User: The target is a DUF1905 domain-containing protein from Acinetobacter, and the site combines strand residues with neighboring loops. The binder is a nanobody.

Target sequence: MIDNERQFSVESTVQRYSGAGGWHYVIVPKKQAMEIKNYLLQRQSWGLISVTVTVGQSVWKTSIFPDKQSEGYLLPLKAEIRNKEKIYLGDSILFSIALSV

Starting nanobody: QVQLQESGGGLVQAGGSLRLSCAASGRTIENYAPGWYRQAPGKEREFVATIFPLGSTYYADSVKGRFTISRDNAKNTVYLQMNSLKPEDTAVYYCAARSIEAIFNGRVTEDPFGYWGQGTQVTVSS

Folding the sequences together gives this model.
């Protein structure tokens, strides 16, 4: 376990995908996305980054991936986490992302 | 689970174009993040292109601006349009897919590949 792993704090609005599945997500804005990319300079990536996310009392693993429109990353919000933390569409939430090495 | 079959490979002159197809069966490709990979003789398999949930695309630097990945969910098929082909593009091209469930659970850093096709040969002559 690395105690000093890099963390990134983000505040973003919960959105819902209108297509198949209807899943919820937040955007990691361009600024923090660039910081994440710079931190990972030497890694060969095919666009998916495994992260550990903290919101409130919940900590879980997911992947973030490029979002062309925002030039940031898309971070999925699982129903299990949303139910536990009382997160709803349109909420502005504060979350932190820790990178796995 | 999902079965993938590539087609569209062949011999083409440098500067030419080819369109690869990857037909999926058993499962709808919409529930996966498909991609294209290639392996040249004596080299390791390398990433070419992927299409993510919500339709964002990602390409290896070596093919940016020349290759385009797309999908047709009604035909359960993924495509790779390859333009301005170079001899260095010669390889067996593989279609692969990773489930959206695996992506959402962060299971992508050790083995990004879930399911693979058998491959289609692309040969670019000078």
């Amino acid at each position: 376990m690395i105690d000093n792993e890099r963390q990134f704090s983000v505040e973003s609005t919960v959105q819902r995908y209108s297509g198949a599945g209807g899943w919820h997500y937040v955007i990691v804005p361009k600024k923090q996305a660039m910081e994440i990319k710079n931190y990972l300079l030497q890694r060969q990536s095919w666009g998916l980054i495994s992260v550990t996310v903290t919101v409130g009392q919940s900590v879980w693993k997911t992947s973030i991936f490029p979002d062309k429109q925002s030039e940031g990353y898309l971070l999925p919000l699982k129903a299990e986490i949303r139910n536990k933390e009382k997160i709803y569409l349109g909420d502005s939430i504060l979350f932190s992302i820790a990178l796995s090495v | 689970q999902v079965q993938l079959q590539e087609s569209g490979g062949g011999l083409v002159q440098a500067g030419g174009s080819l369109r690869l197809s990857c037909a999926a069966s058993g499962r709808t490709i919409e529930n996966y993040a498909p991609g294209w990979y290639r392996q040249a003789p004596g080299k390791e398999r390398e990433f070419v292109a992927t299409i993510f949930p919500l339709g964002s695309t990602y390409y290896a630097d070596s093919v940016k601006g020349r290759f385009t990945i797309s999908r047709d969910n009604a035909k359960n098929t993924v495509y790779l349009q390859m333009n301005s082909l170079k001899p260095e593009d010669t390889a067996v091209y593989y279609c692969a897919a990773r489930s959206i469930e695996a992506i959402f659970n962060g299971r992508v850093t050790e083995d990004p590949f879930g399911y693979w096709g058998q491959g289609t040969q692309v040969t670019v002559s000078s």

How do the two meet?

Reply: All structures and binding effects here are predicted by computation rather than measured in a laboratory. Numbering is sequential along each chain.

The target's loop residue Trp46 lies against binder Tyr37, Phe47, Thr50, Tyr58 and Pro112. In the binder's CDR2, Phe52, Pro53 and Leu54 cover a largely nonpolar surface that includes target Tyr17, Trp23, Leu48 and Phe65. CDR3 also reaches that surface and hydrogen-bonds to the target strand bearing Thr62 and Ser63. Each variant is compared with the incumbent, the best design so far.

User: What does Gly106Tyr do in CDR3?

Reply: It is predicted to be tolerated, and the starting design remains the incumbent. The glycine backbone hydrogen-bonds to target Ser50, whereas tyrosine rests against target Ser50, Lys61 and Thr62. Elsewhere, binder Glu30 gains hydrogen bonds to target Tyr17 and Ala20, while binder Ile103 loses one to target Ser63. These gains and losses may offset each other.

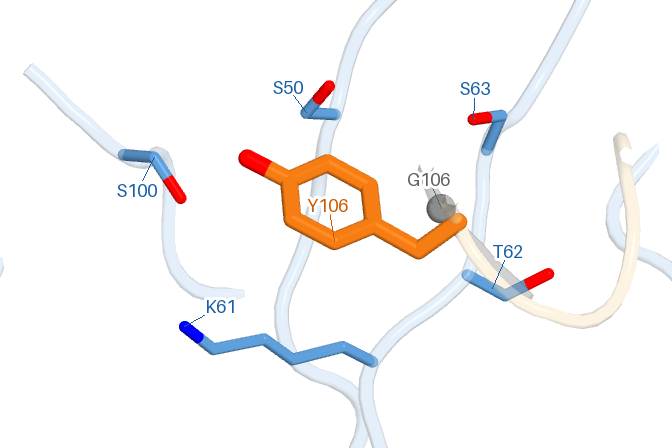
Gly106Tyr beside target Ser50, Lys61, Thr62 and Ser63, with the old residue in gray, the new one in orange and the target residues in blue. In every panel, a dashed line is a polar contact in that particular model; the text counts only contacts that most of the models share.

User: What about Tyr58Ala in CDR2?

Reply: Predicted binding is essentially unchanged, so the incumbent keeps its tyrosine. That side chain hydrogen-bonds to the backbone of target Ser45 and lies against target Trp46 and Gly47. Alanine only grazes the latter pair, which suggests that neither the ring nor its hydrogen bond is essential.

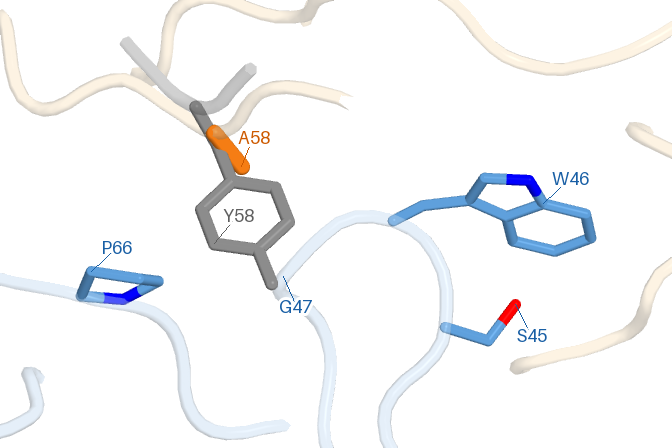
Tyr58Ala with target Ser45, Trp46, Gly47 and Pro66.

User: How does Phe52Met/Leu54Phe fare in the same loop?

Reply: This pair is expected to reduce affinity greatly and is not carried forward. In the incumbent, Phe52 contacts target Gly47, Leu48, Phe65 and Pro66, while Leu54 nestles among target Tyr17, Trp23, Tyr25 and Leu74.

The variant has no reliably modelled binding position, so its contacts are unknown. Flexible methionine may be a poor stand-in for a flat ring, or phenylalanine may crowd the space that leucine fills. The two effects cannot be separated here.

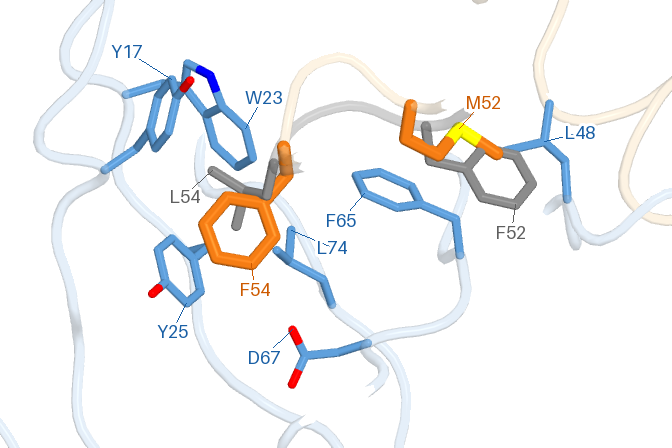
Phe52Met/Leu54Phe laid onto the incumbent's pose, with target Tyr17, Trp23, Tyr25, Leu48, Phe65 and Leu74.

User: And Leu54Gly/Arg107Leu?

Reply: Predicted binding is sharply reduced, and the incumbent stands. The variant cannot be placed on the target with confidence. Glycine removes the side chain that sits among the target's aromatic rings, whereas Arg107 in CDR3 only brushes target Ser63 to begin with. Losing Leu54 is therefore the likelier cause, although this pair does not isolate it.

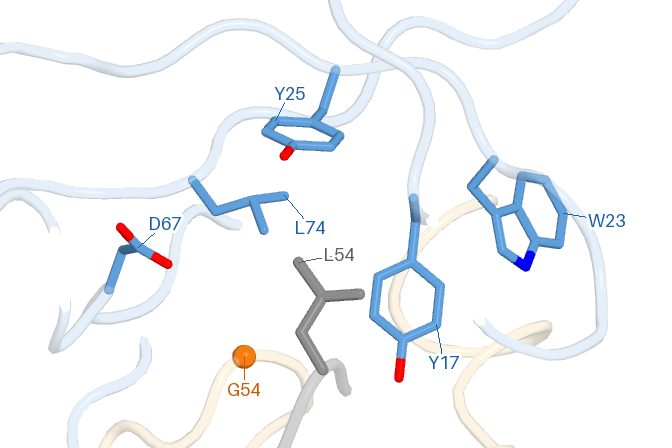
Leu54Gly with target Tyr17, Trp23, Tyr25, Asp67 and Leu74.

User: What happens with Leu54Asp alone?

Reply: It is predicted to be severely damaging, so leucine stays. No dependable bound arrangement emerges. Aspartate is branched like leucine but charged, and burying it against target Tyr17, Trp23, Tyr25 and Leu74 would probably strip away its water with little compensation. Nearby target Asp67 might also repel it. This single substitution shows that the predictions depend on position 54 itself.

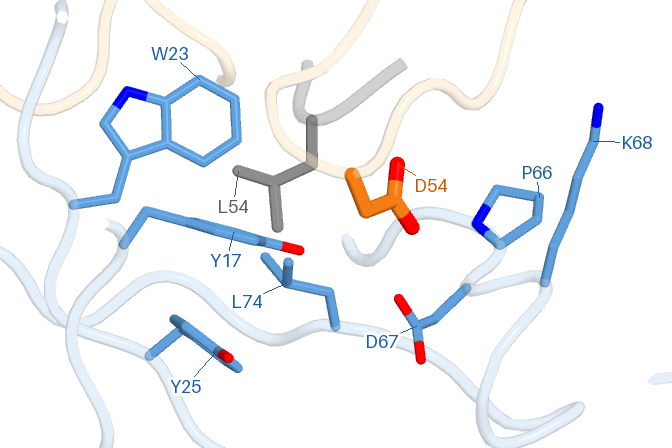
Leu54Asp among target Tyr17, Trp23, Tyr25, Asp67, Lys68 and Leu74.

User: How does Tyr58Lys compare?

Reply: Lysine is expected to reduce affinity substantially, and the incumbent is retained. Tyrosine lies along target Ser45, Trp46 and Gly47, but the variant's placement is too uncertain to assign contacts. Since alanine is tolerated here, the missing ring is an unlikely explanation. The positive charge may instead be unwelcome near this part of the target.

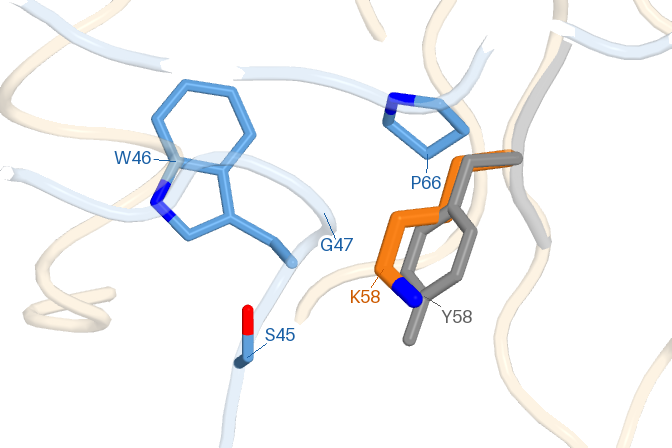
Tyr58Lys superimposed on the incumbent's pose, beside target Ser45, Trp46, Gly47 and Pro66.

User: What is the outcome for Arg98Leu/Phe104Ile in CDR3?

Reply: The pair is predicted to be advantageous, and this variant becomes the incumbent. Arg98 has only glancing contact with target Trp46, and leucine has similarly light contact with target Leu48. Ile104 does what phenylalanine does, sitting against target Trp23 and Pro76 while its backbone hydrogen-bonds to target Thr62.

Such similar contacts do not explain the gain. Removing a charge beside a nonpolar surface could help, as could a better fit at 104, but neither substitution can be credited alone.

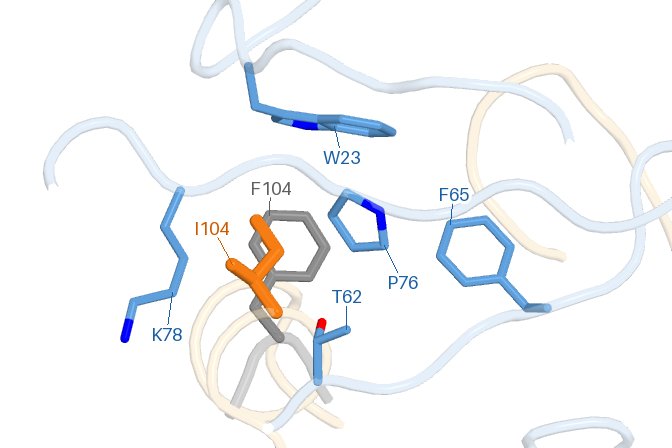
Phe104Ile with target Trp23, Thr62, Phe65, Pro76 and Lys78.

User: From there, what does Ile104Leu do?

Reply: Predicted binding is about the same, so isoleucine remains. Leucine preserves the packing against target Trp23 and Pro76 and the backbone hydrogen bond to target Thr62. In CDR2, Leu54 and Tyr58 gain contact with target Trp23 and Pro66 respectively, while Ser56 loses its hydrogen bonds to the target backbone. Position 104 appears to accept either branching pattern in a hydrophobic side chain.

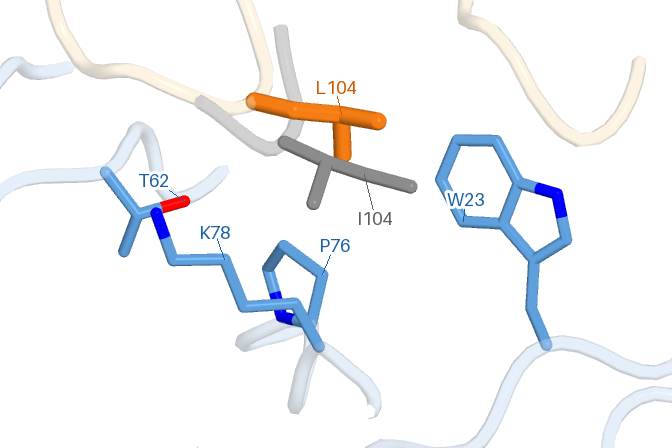
Ile104Leu next to target Trp23, Thr62, Pro76 and Lys78.

User: And Ile104Thr?

Reply: Threonine is predicted to be highly damaging and is not adopted. Isoleucine's contacts with target Trp23 and Pro76 have no trustworthy counterpart, because the variant's position is unresolved. Threonine branches at the same carbon but is smaller and carries a hydroxyl. With phenylalanine, isoleucine and leucine all serviceable, the likely requirement is enough nonpolar bulk.

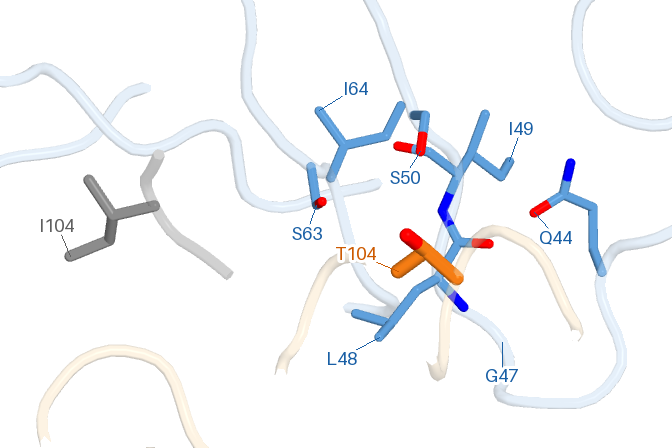
Ile104Thr laid onto the incumbent's pose, with target Gln44, Gly47, Leu48, Ile49, Ser50, Ser63 and Ile64 drawn.

User: What about Arg107Gly?

Reply: This substitution is predicted to be tolerated, without displacing the incumbent. Arginine makes no persistent target contact here, and glycine merely skims target Thr62 and Ser63. A backbone hydrogen bond from binder Ile103 shifts from target Ser63 to Thr62, and binder Asn105 loses its bond to target Lys78. The arginine seems dispensable, which supports Leu54Gly as the main liability in the earlier pair.

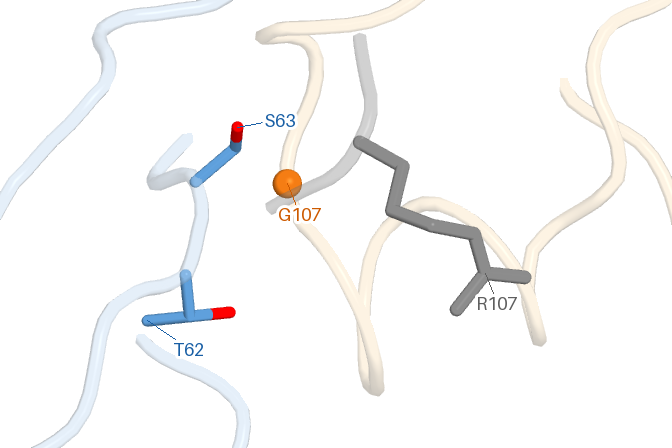
Arg107Gly beside target Thr62 and Ser63.

User: How does Tyr58Ile fare?

Reply: It leaves predicted binding effectively unchanged, and tyrosine is kept. The ring contacts target Ser45, Trp46 and Gly47, whereas isoleucine meets target Trp46 and Pro66. Hydrogen bonds from binder Ile103 to target Ser63 and from binder Asn105 to target Lys78 also drop out. As with alanine, the position appears not to need an aromatic ring.

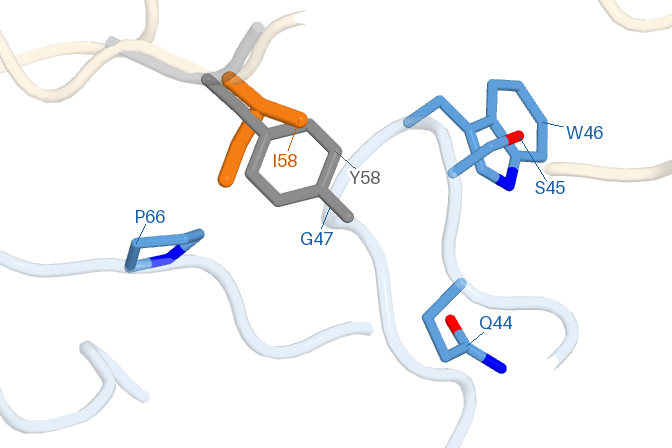
Tyr58Ile with target Gln44, Ser45, Trp46, Gly47 and Pro66.

User: What does Pro34Met do in CDR1?

Reply: It is expected to enhance affinity and joins Arg98Leu/Phe104Ile in the incumbent. Proline has no lasting contact with the target, and methionine only just reaches target Trp46.

More happens nearby in CDR1, where Glu30 settles against target Gly19 and Asn31 hydrogen-bonds to target Trp23 and the backbone of target Ala20. Meanwhile, binder Pro53 and Tyr58 lose packing against target Phe65 and Trp46 respectively, and binder Ile103 loses a hydrogen bond to target Ser63. Because proline restricts the backbone, replacing it may help indirectly by letting CDR1 approach the target.

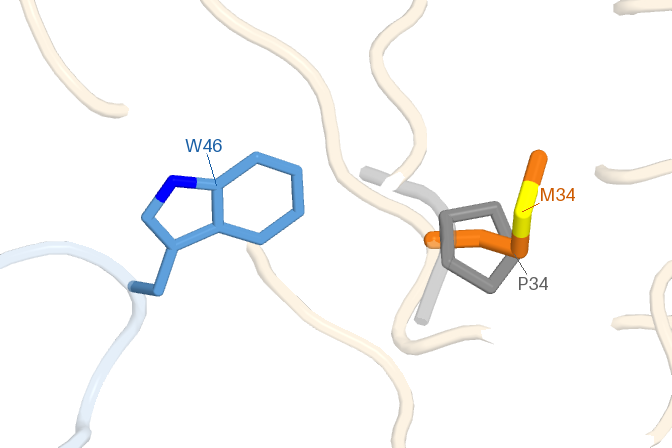
Pro34Met near target Trp46.

User: And Ala97Met, at the base of CDR3?

Reply: Predicted binding is greatly reduced, so alanine stays. Alanine lightly touches target Trp46, while methionine makes no consistent target contact. Binder Asn31 gains packing against target Ala20, and binder Glu30 loses it against target Gly19. These small shifts do not account for so large a loss. One possibility is that the longer side chain crowds the nanobody's own structure beneath the loop.

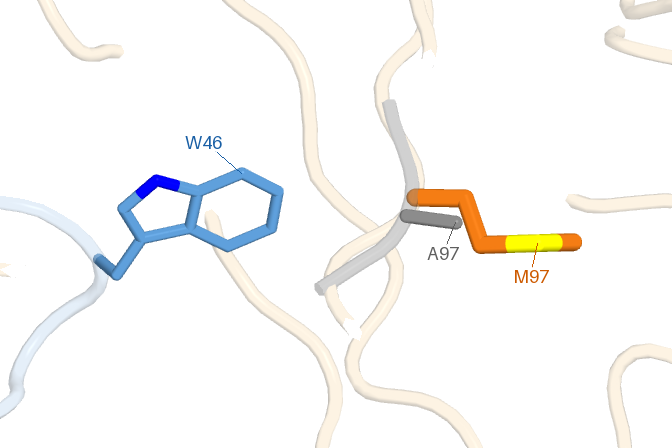
Ala97Met with target Trp46.

User: What happens with Ser56Gly in CDR2?

Reply: Predicted binding is improved, and the substitution is carried into a new incumbent. Serine hydrogen-bonds to the backbone of target Pro66 and Lys68 and rests against target Pro66 and Asp67. Glycine has only faint contact with that stretch, but binder Tyr58 and Pro112 gain packing against target Trp46. Binder Glu30 loses its contact with target Gly19.

Glycine may allow a more comfortable turn in CDR2. Hydrogen bonds at an interface compete with bonds to water, so giving them up can cost little.

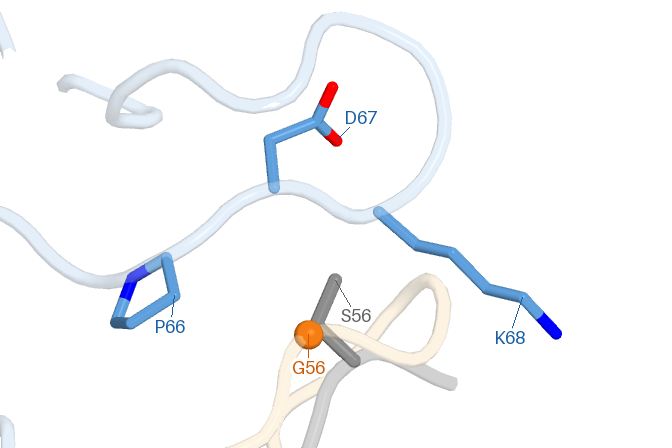
Ser56Gly alongside target Pro66, Asp67 and Lys68.

User: How about Phe113Ile in CDR3?

Reply: Isoleucine is predicted to be tolerated, and the incumbent keeps phenylalanine. The ring lies against target Trp46, whereas isoleucine has no stable target contact. Binder Tyr58 and Pro112 also lose their packing against that tryptophan, while binder Pro53 gains contact with target Tyr17. The contacts do not make clear why these losses cost so little.

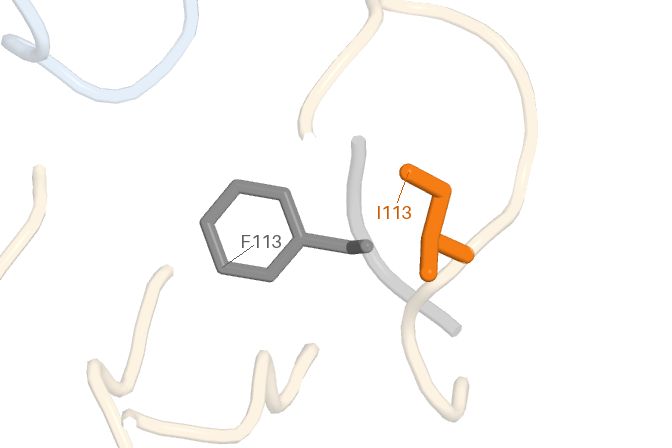
Phe113Ile with the old binder laid onto the new pose and no target residue close enough to draw.

User: What does Tyr58Glu do?

Reply: Affinity is expected to stay about the same, and the incumbent holds. Tyrosine here contacts target Gln44, Trp46 and Gly47, of which glutamate retains only Gly47. Binder Glu30 trades packing against target Ala20 for packing and a hydrogen bond with target Tyr17, and binder Pro112 loses its packing against target Trp46.

Charge as such is therefore acceptable at 58. The contrast with lysine suggests that its sign matters, perhaps because target Lys37 is nearby, although the two variants come from different incumbents.

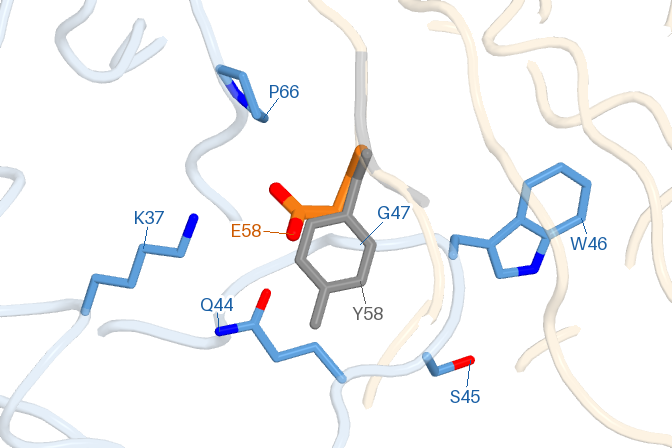
Tyr58Glu with target Lys37, Gln44, Ser45, Trp46, Gly47 and Pro66.

User: Which design ranks best overall?

Reply: It is the one carrying Pro34Met/Ser56Gly/Arg98Leu/Phe104Ile. Its predicted binding is greatly improved over the start, and its interface is modelled with confidence.

Its sequence is: QVQLQESGGGLVQAGGSLRLSCAASGRTIENYAMGWYRQAPGKEREFVATIFPLGGTYYADSVKGRFTISRDNAKNTVYLQMNSLKPEDTAVYYCAALSIEAIINGRVTEDPFGYWGQGTQVTVSS

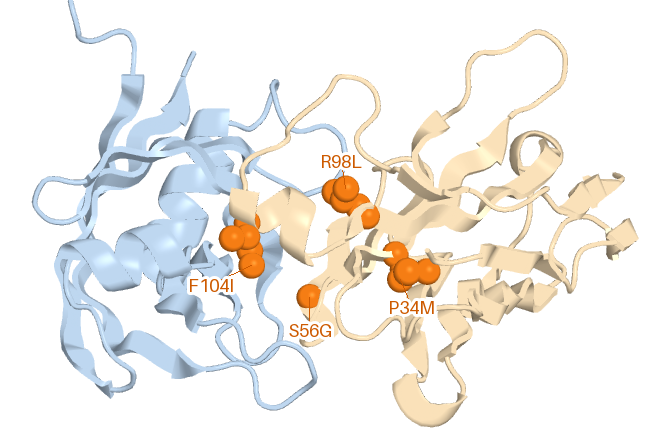
The whole final complex, with the target pale blue, the binder pale orange and the side chains that differ from the start as orange spheres.

User: What does this target want from a binder?

Reply: The predictions favor nonpolar coverage of two regions. Target Trp46 is surrounded by binder Phe47, Thr50, Phe52, Tyr58, Leu98, Pro112 and Phe113. The surface around target Trp23 and Phe65 takes binder Phe52, Pro53, Ile100, Ile103 and Ile104, with binder Leu54 against target Tyr17, Tyr25 and Leu74. Hydrogen bonds link the CDR3 backbone to target Thr62, and binder Glu30 and Asn31 to the target loop bearing Ala20.

On the binder, the clearest preferences are leucine at 54 and a sizeable hydrophobic side chain at 104, where isoleucine is favored together with Leu98. The predictions also favor methionine over proline at 34, glycine at 56 and a small alanine at 97, perhaps through loop shape. Keeping Phe52 is prudent, though its role is not isolated. Positions 58, 106, 107 and 113 allow more latitude.

The substitutions to avoid, on these predictions, are aspartate at 54, the pairs that replace Leu54 with glycine or phenylalanine, threonine at 104, methionine at 97 and lysine at 58.